# Fitting a nanobody to an open face of an FxLYD domain

A surface built mostly from beta strands poses an awkward chemical problem: greasy and polar side chains lie next to one another, and a binder has to cover the first kind without stranding the second. Our target, an FxLYD domain-containing protein from Escherichia coli, offers just such a mixture. Its strands display Y42, I58 and F75 among polar residues such as N40, Q56, D59 and T60, and an adjoining loop adds N77 and F79.

The binder is a nanobody, and a script chooses its edits. Each trial is compared with the template, meaning the best design so far. All structures and binding outcomes here are computed predictions, not measurements.

The target sequence: ALAVGNSQIALSNLHVENTPSGTKAIVGYTENKSNSVVKNAYVKFNLLKDGVVIGQTIDTASNLEPGQKWKIQAFINTFNGSPDSFCTRPP

The starting nanobody: QVQLVESGGGLVQAGGSLRLSCAASGIKSDILLMAWYRQDPGKQRALVARIWLYGMPDYDDSVKGRFTISRDNAKNTVHLQMNSLKPEDTAVYYCNALDEVTKRQYWGQGTQVTVSS

Here is the predicted structure of the unmutated complex.
């Protein structure tokens, strides 16, 4: 199924880093915990400031094999303000 | 070699319309995100609109309802339809693309939009 992945995809070590380009990103790992290839995987994050969603970001991967890990790098760009936290969202 | 080529900028009267286009070439993988930024003199580039590979357009509040972003994935082309233009929309507009696999960002050289009153 398209937006499948939350129950079949595990996330770990999520944190914010500065990237070499100077843009901040949410980084971490996702792992395909299922027994089948996840053809189109994506993770979606809400970006928050003072508890209010001020934006979102996404990272994707194709053809994630069973047990395979994918390094997340979801760039942080918002229209107004700088986020102070993030949370995951179901697809 | 990666190139982002912008077109469609120019001078237009307030209330008018422009359609910006940006064609990306030389990127072998899918482009996760295509976006338009604007830059005012002496300021950093600011995000105006963006659209991910599978859709989900997103806009700055000041342009909602007036600007529409769209992309043609087969041609790796992004468009910004700019309607009901105002003098405050005057800026250099830059195309931005994010490679899904390498996570590299690419920028166009910018196109001037000037809205006269």
């Amino acid at each position: 199924a398209l937006a499948v992945g939350n129950s079949q995809i595990a996330l770990s070590n999520l944190h914010v880093e500065n990237t070499p380009s100077g843009t901040k990103a949410i980084v971490g790992y996702t792992e395909n915990k299922s027994n089948s290839v996840v053809k189109n995987a994506y993770v979606k994050f809400n970006l928050l400031k003072d508890g209010v969603v001020i934006g979102q970001t996404i990272d994707t991967a194709s053809n994630l094999e069973p047990g395979q890990k994918w390094k997340i790098q979801a760039f942080i760009n918002t229209f107004n303000g700088s986020p102070d936290s993030f949370c995951t969202r179901p697809p | 070699q990666v190139q982002l080529v912008e077109s469609g900028g120019g001078l237009v009267q307030a209330g008018g319309s422009l359609r910006l286009s940006c064609a990306a070439s030389g990127i072998k993988s899918d482009i996760l995100l295509m976006a338009w930024y604007r830059q005012d003199p002496g300021k950093q580039r600011a995000l105006v609109a963006r659209i991910w590979l599978y859709g989900m357009p997103d806009y700055d509040d000041s342009v909602k309802g007036r600007f529409t972003i769209s992309r043609d994935n087969a041609k790796n082309t992004v468009h910004l339809q700019m309607n009901s233009l105002k003098p405050e929309d005057t800026a250099v507009y830059y195309c931005n693309a994010l490679d899904e696999v390498t996570k590299r960002q690419y920028w166009g050289q910018g196109t001037q939009v000037t809205v006269s009153s």

Residues are numbered sequentially along each chain, not by an antibody scheme.

## CDR3 and the flanks of the site

Does a variant with E100K, K103R and Q105E outperform the starting template? No, it is predicted to underperform. In the template's CDR3, E100 hydrogen-bonds to target T60 and Q105 grazes target F75. Binder K103 forms a salt bridge with target D59 while lying against Q73 and F75. The variant has no reliable modelled pose, so we cannot tell whether the charge reversal, the bulkier cation or the new acid is responsible.

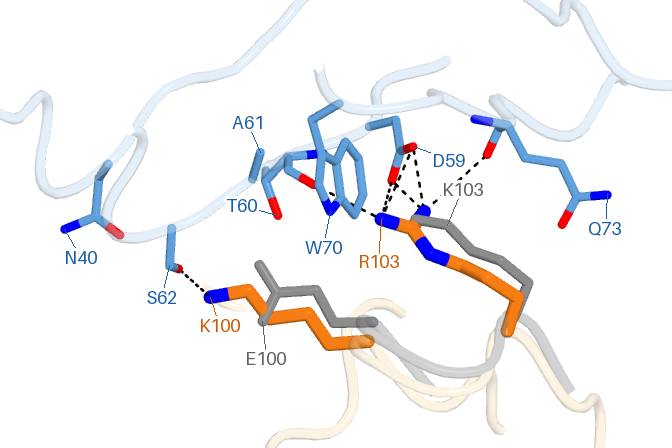
Binder edits K103R and E100K near target D59, T60 and Q73, with old side chains in gray, new ones in orange and target residues in blue. Throughout, dashed lines are the polar contacts of just the one model drawn; the description keeps to bonds found in a majority of the models.

With D30R, D58E and E100S, would you expect a stronger or weaker binder? Stronger, by the prediction. Binder D30 has no steady partner, whereas the longer arginine hydrogen-bonds to target N40 and S62. Binder E58 keeps the aspartate's contact with target F79 and also reaches Q56 for a hydrogen bond, while S100 gives up the glutamate's bond to target T60.

Elsewhere, binder Y37 gains a hydrogen bond to target N77, binder Y54 loses one to N40, and binder L32 leaves T60. The new polar contacts plausibly outweigh the losses, though no single edit can take the credit. All three enter the template.

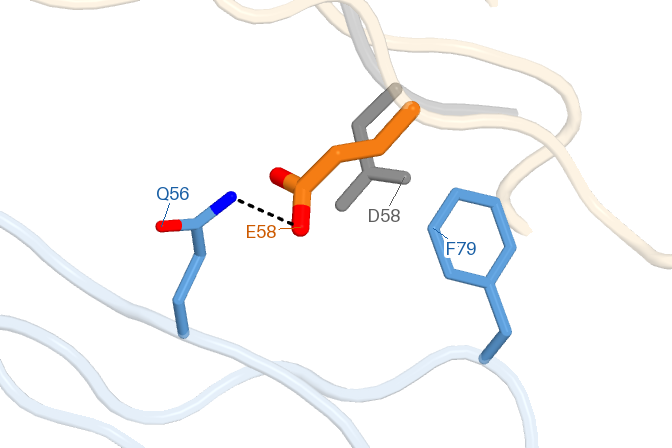
Binder edit D58E beside target Q56 and F79.

## The central strand and its neighbors

Should L32H, R50K and Y59F make binding worse? Yes, the prediction is far worse, with no trustworthy pose. In the template, binder L32 rests on target I58, binder R50 hydrogen-bonds to the backbone of target Q56 and N77, and binder Y59 only brushes F79. Lysine keeps arginine's charge but lacks its broad fan of hydrogen-bond donors, and histidine brings polarity to a greasy contact. Either could be costly.

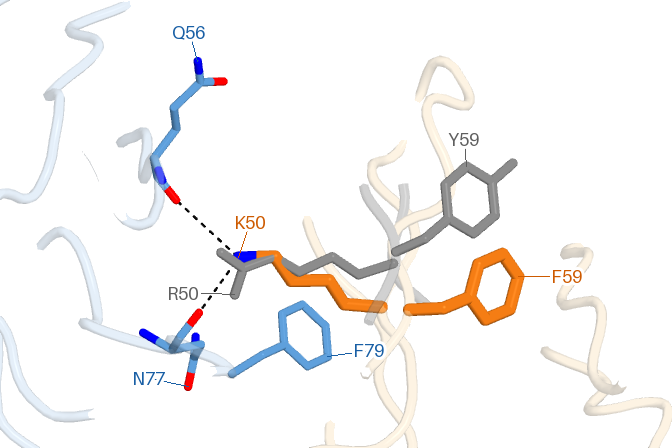
Binder edits R50K and Y59F with target Q56, N77 and F79.

Is K103N deleterious? Yes, severely so in the model, which finds no convincing pose. The binder's lysine does two jobs: its charged tip pairs with target D59, and its long chain lies along Q73 and F75. Asparagine is short and neutral, so it probably does neither well. This edit comes alone, so the loss belongs to this position.

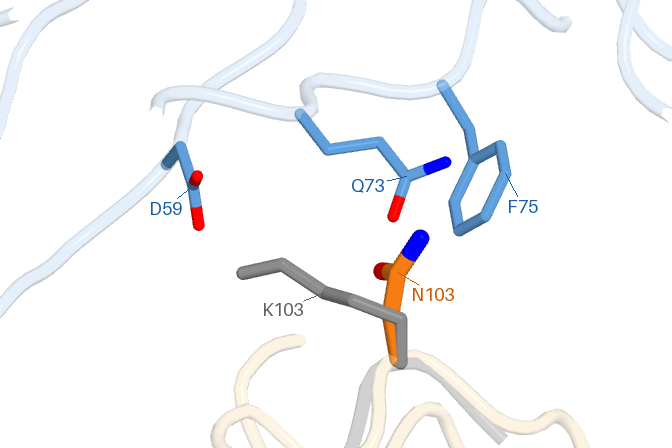
Binder edit K103N, overlaid on the template's pose, with target D59, Q73 and F75.

Does the pair L32F and W52F outperform the template? No, predicted binding falls far behind, and no dependable pose emerges. Binder L32 and W52 both sit against target I58, with the tryptophan also covering T57. The replacements are still hydrophobic, but one is larger and the other smaller, which suggests that shape matters here as well as greasiness.

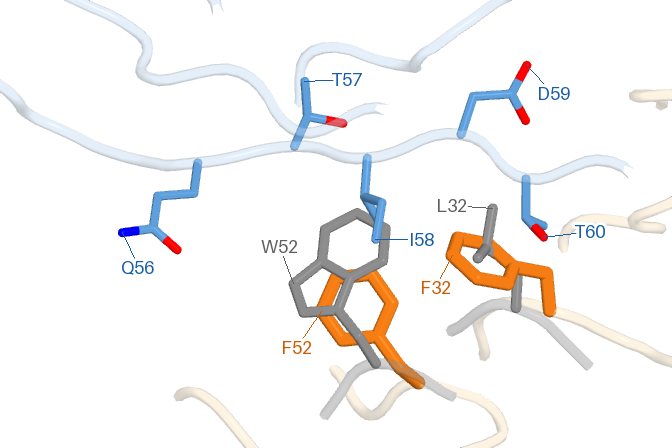
Binder edits W52F and L32F along target Q56 through T60.

Would L32I alone give a stronger or weaker binder? Weaker, the model says. The leucine contacts target I58, while the isoleucine touches I58, D59 and T60, and binder M56 loses its hold on I58. Branching closer to the backbone may disturb the packing nearby. Touching more of the target need not mean fitting it better.

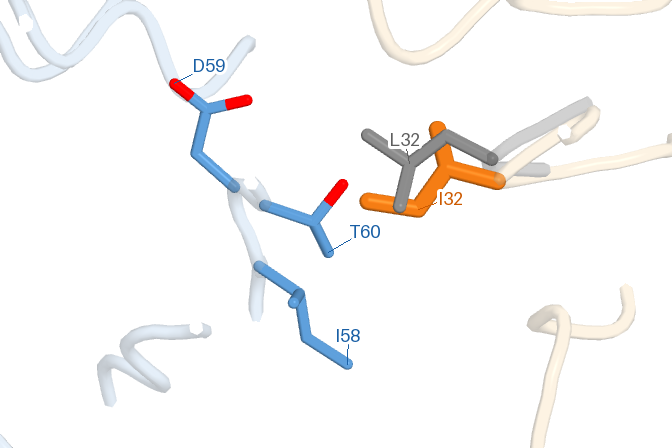
Binder edit L32I against target I58, D59 and T60.

Should the K103S variant bind worse than the template? Yes, it is expected to bind far worse, and it cannot be placed with confidence. Like asparagine, serine can make hydrogen bonds, but it has neither the charge to pair with target D59 nor the length to cover Q73 and F75. Polarity alone appears to be no substitute for lysine.

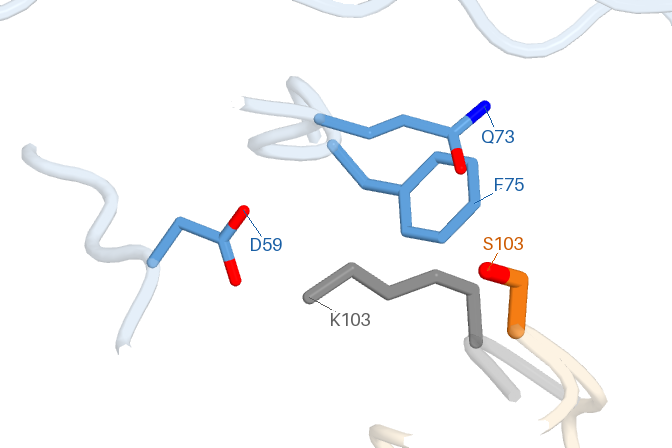
Binder edit K103S, overlaid on the template's pose, with target D59, Q73 and F75.

## The edges around target N40, Y42 and F79

Are R30S and Y59N together deleterious? No, they are predicted to be about neutral. Serine drops the arginine's hydrogen bonds to target N40 and S62, while binder position 59 only skims target F79 before and after. Meanwhile, binder D60 gains a hydrogen bond to target N80. Either the arginine's bonds are worth little, as is common at a water-exposed edge, or the new bond compensates. The template keeps R30 and Y59.

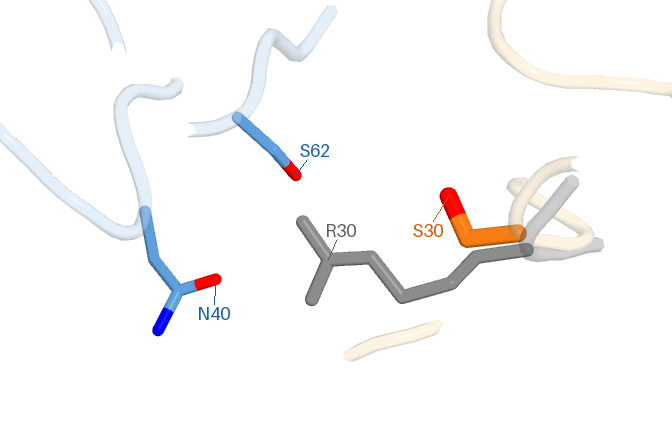
Binder edit R30S near target N40 and S62.

Does a variant carrying R30F and R50S outperform the template? No, it underperforms in the model. Binder F30 merely grazes target N40 and S62, and S50 abandons the arginine's backbone bonds to target Q56 and N77. Binder W52 and E58 pick up bonds to the Q56 backbone, but binder Y37 lets go of N77 and M56 of I58. Since the previous trial tolerates losing R30, suspicion falls on R50S, although the phenylalanine could carry its own cost.

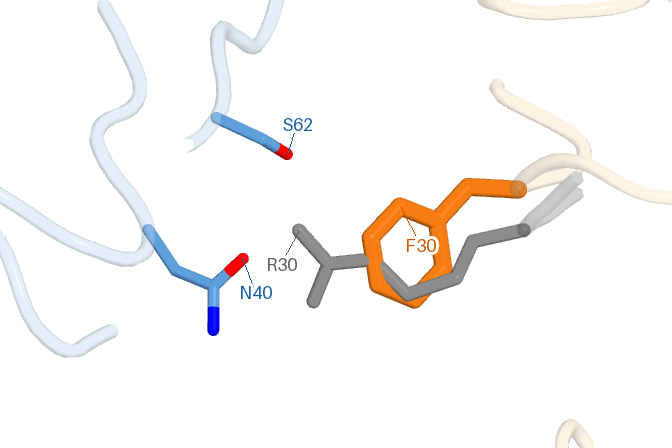
Binder edit R30F near target N40 and S62.

Would Y54V make the nanobody stronger or weaker? Stronger, according to the model. The binder's tyrosine, which no longer bonds to target N40 in this template, leans on target Y42. Valine keeps that contact with much less bulk, and binder L32 regains its contact with target T60. The smaller side chain may let the neighboring loops settle more snugly. V54 joins the template.

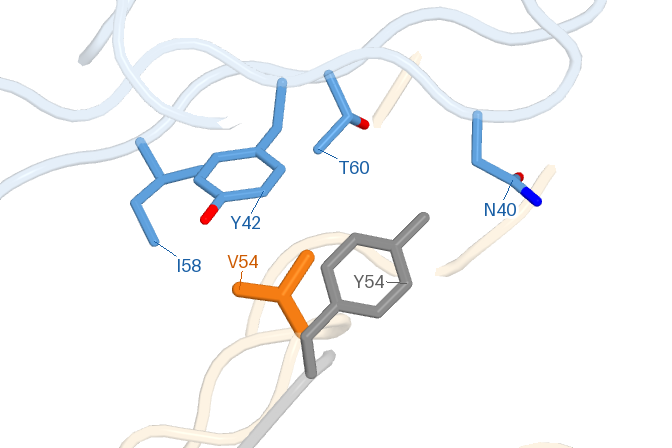
Binder edit Y54V among target N40, Y42, I58 and T60.

## Across the strands, from target T57 to F75

Should L32F, W52L and K103W together bind worse than the template? Yes, far worse by prediction, with no credible pose. These edits alter binder L32 on target I58 and T60, binder W52 on T57 and I58, and the salt bridge from binder K103 to target D59. Tryptophan offers plenty of surface but no positive charge. Its failure would fit the earlier lysine replacements, though the three edits cannot be separated.

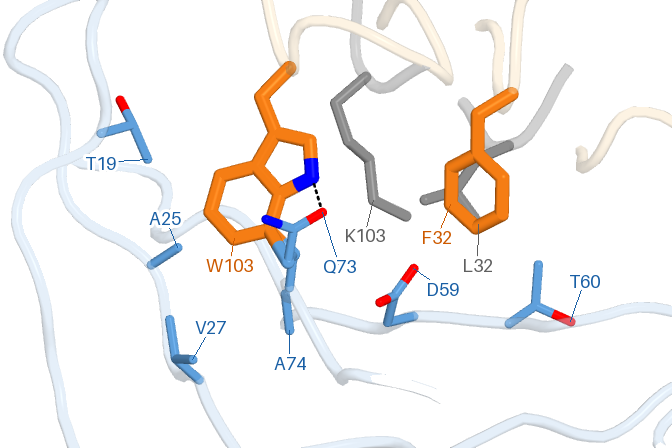
Binder edits K103W and L32F near target D59, T60 and Q73.

Is the combination of Y59R and L98I deleterious? No, it is predicted to be advantageous. Binder R59 only brushes target F79, as the tyrosine does, and binder I98 rests on target F75, as the leucine does. These unchanged contacts do not explain the gain or show which edit supplies it. Both are carried into the template.

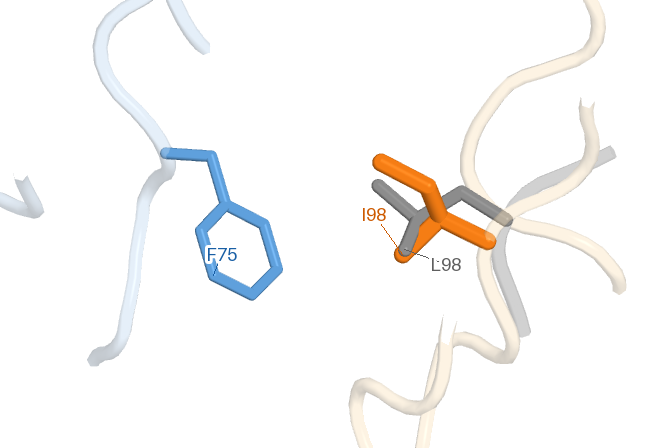
Binder edit L98I beside target F75.

Does the variant with L32F, I98S and K103Y outperform this template? No, it is predicted to do far worse and has no reliable pose. Binder L32 now spans target I58, D59 and T60, while binder I98 and K103 share target F75. Serine removes hydrophobic cover from that ring, and tyrosine cannot form the salt bridge to D59. Every variant with F32 has fared badly, but always alongside other edits, so its own effect is unknown.

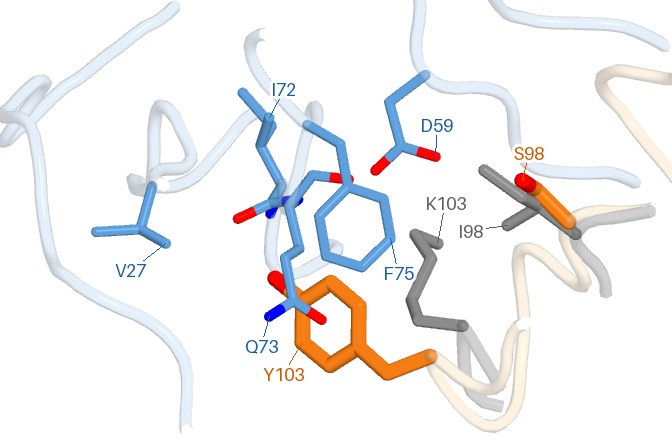
Binder edits K103Y and I98S, overlaid on the template's pose, near target D59, Q73 and F75.

## CDR2 and the surrounding contacts

With W52L by itself, is the binder stronger or weaker? Much weaker in the prediction, which yields no convincing pose. The binder's tryptophan lays a broad, flat ring system across target T57 and I58, and leucine probably cannot cover the same area. This edit is damaging without help, and the earlier variant containing W52F is consistent with a need for the larger ring.

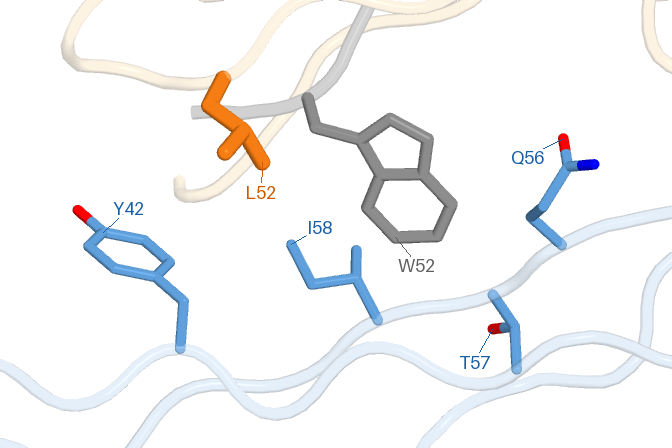
Binder edit W52L with target Y42, Q56, T57 and I58.

Should E58H bind worse than the template? Yes, it is expected to be far worse, again without a dependable pose. Binder E58 lies against target F79, and its earlier hydrogen bond to Q56 is absent from this template. That modest contact hardly explains so large a loss. Both aspartate and glutamate support a pose here, so the negative charge may matter, perhaps by steadying the binder's nearby R50, or the histidine ring may simply not fit.

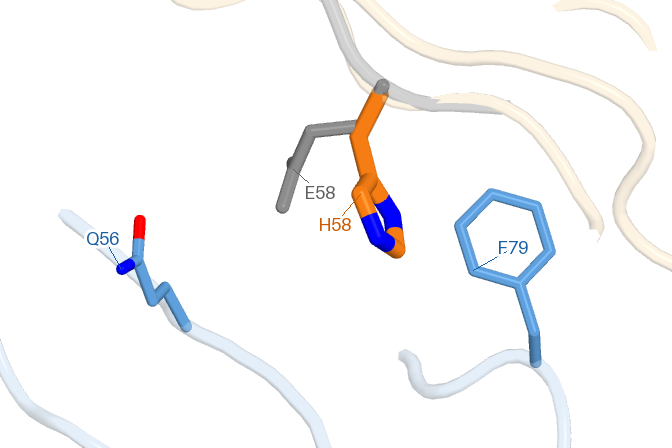
Binder edit E58H beside target Q56 and F79.

Are R30L, L53I and I98L deleterious as a set? Yes, the model finds them deleterious. Binder L30 cannot keep the arginine's hydrogen bond to target N40. Binder position 53 goes from grazing target T60 to resting on Y42, and the restored L98 still meets F75. Elsewhere, binder L32 loses target T60, and the hydrogen bonds from binder Y37 to N77 and binder D60 to N80 disappear. The cost may lie in these scattered losses, and the template stays as it is.

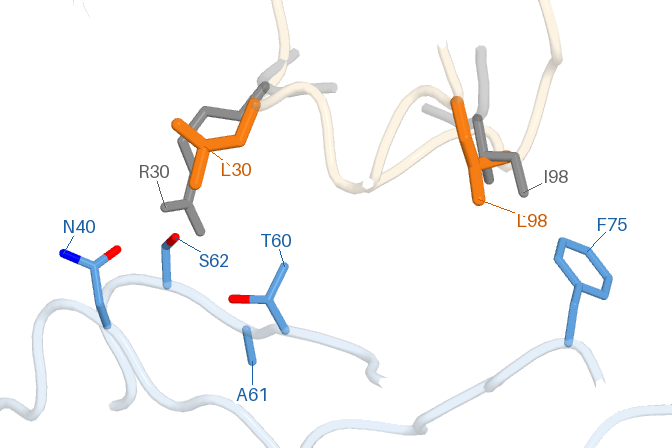
Binder edits R30L and I98L with target N40, T60, S62 and F75.

## What this target wants

The best design carries D30R, Y54V, D58E, Y59R, L98I and E100S. It is predicted to bind far better than the starting nanobody, although its modelled interface is only moderately confident.

Its sequence: QVQLVESGGGLVQAGGSLRLSCAASGIKSRILLMAWYRQDPGKQRALVARIWLVGMPERDDSVKGRFTISRDNAKNTVHLQMNSLKPEDTAVYYCNAIDSVTKRQYWGQGTQVTVSS

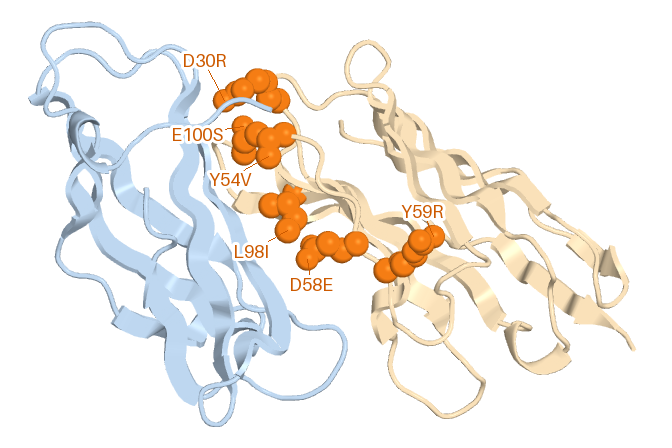
The final complex, with the target in pale blue, the binder in pale orange and side chains that differ from the start as orange spheres.

The predictions most clearly favor three binder features: lysine at 103 to pair with target D59 and lie along Q73 and F75, tryptophan at 52 to cover target T57 and I58, and an acidic residue at 58 beside target F79. Around them, the models prefer leucine to isoleucine at binder position 32 and compact valine to tyrosine at 54, against target Y42.

With less certainty, since they were only edited in combination, the predictions favor R50 for bonding to the target backbone and a branched hydrophobic residue at 98 against target F75. Binder positions 30 and 59 look more forgiving, though both variants with a greasy residue at 30 fare worse. Above all, the predictions argue against shortening and neutralizing K103, shrinking W52, or putting histidine at 58.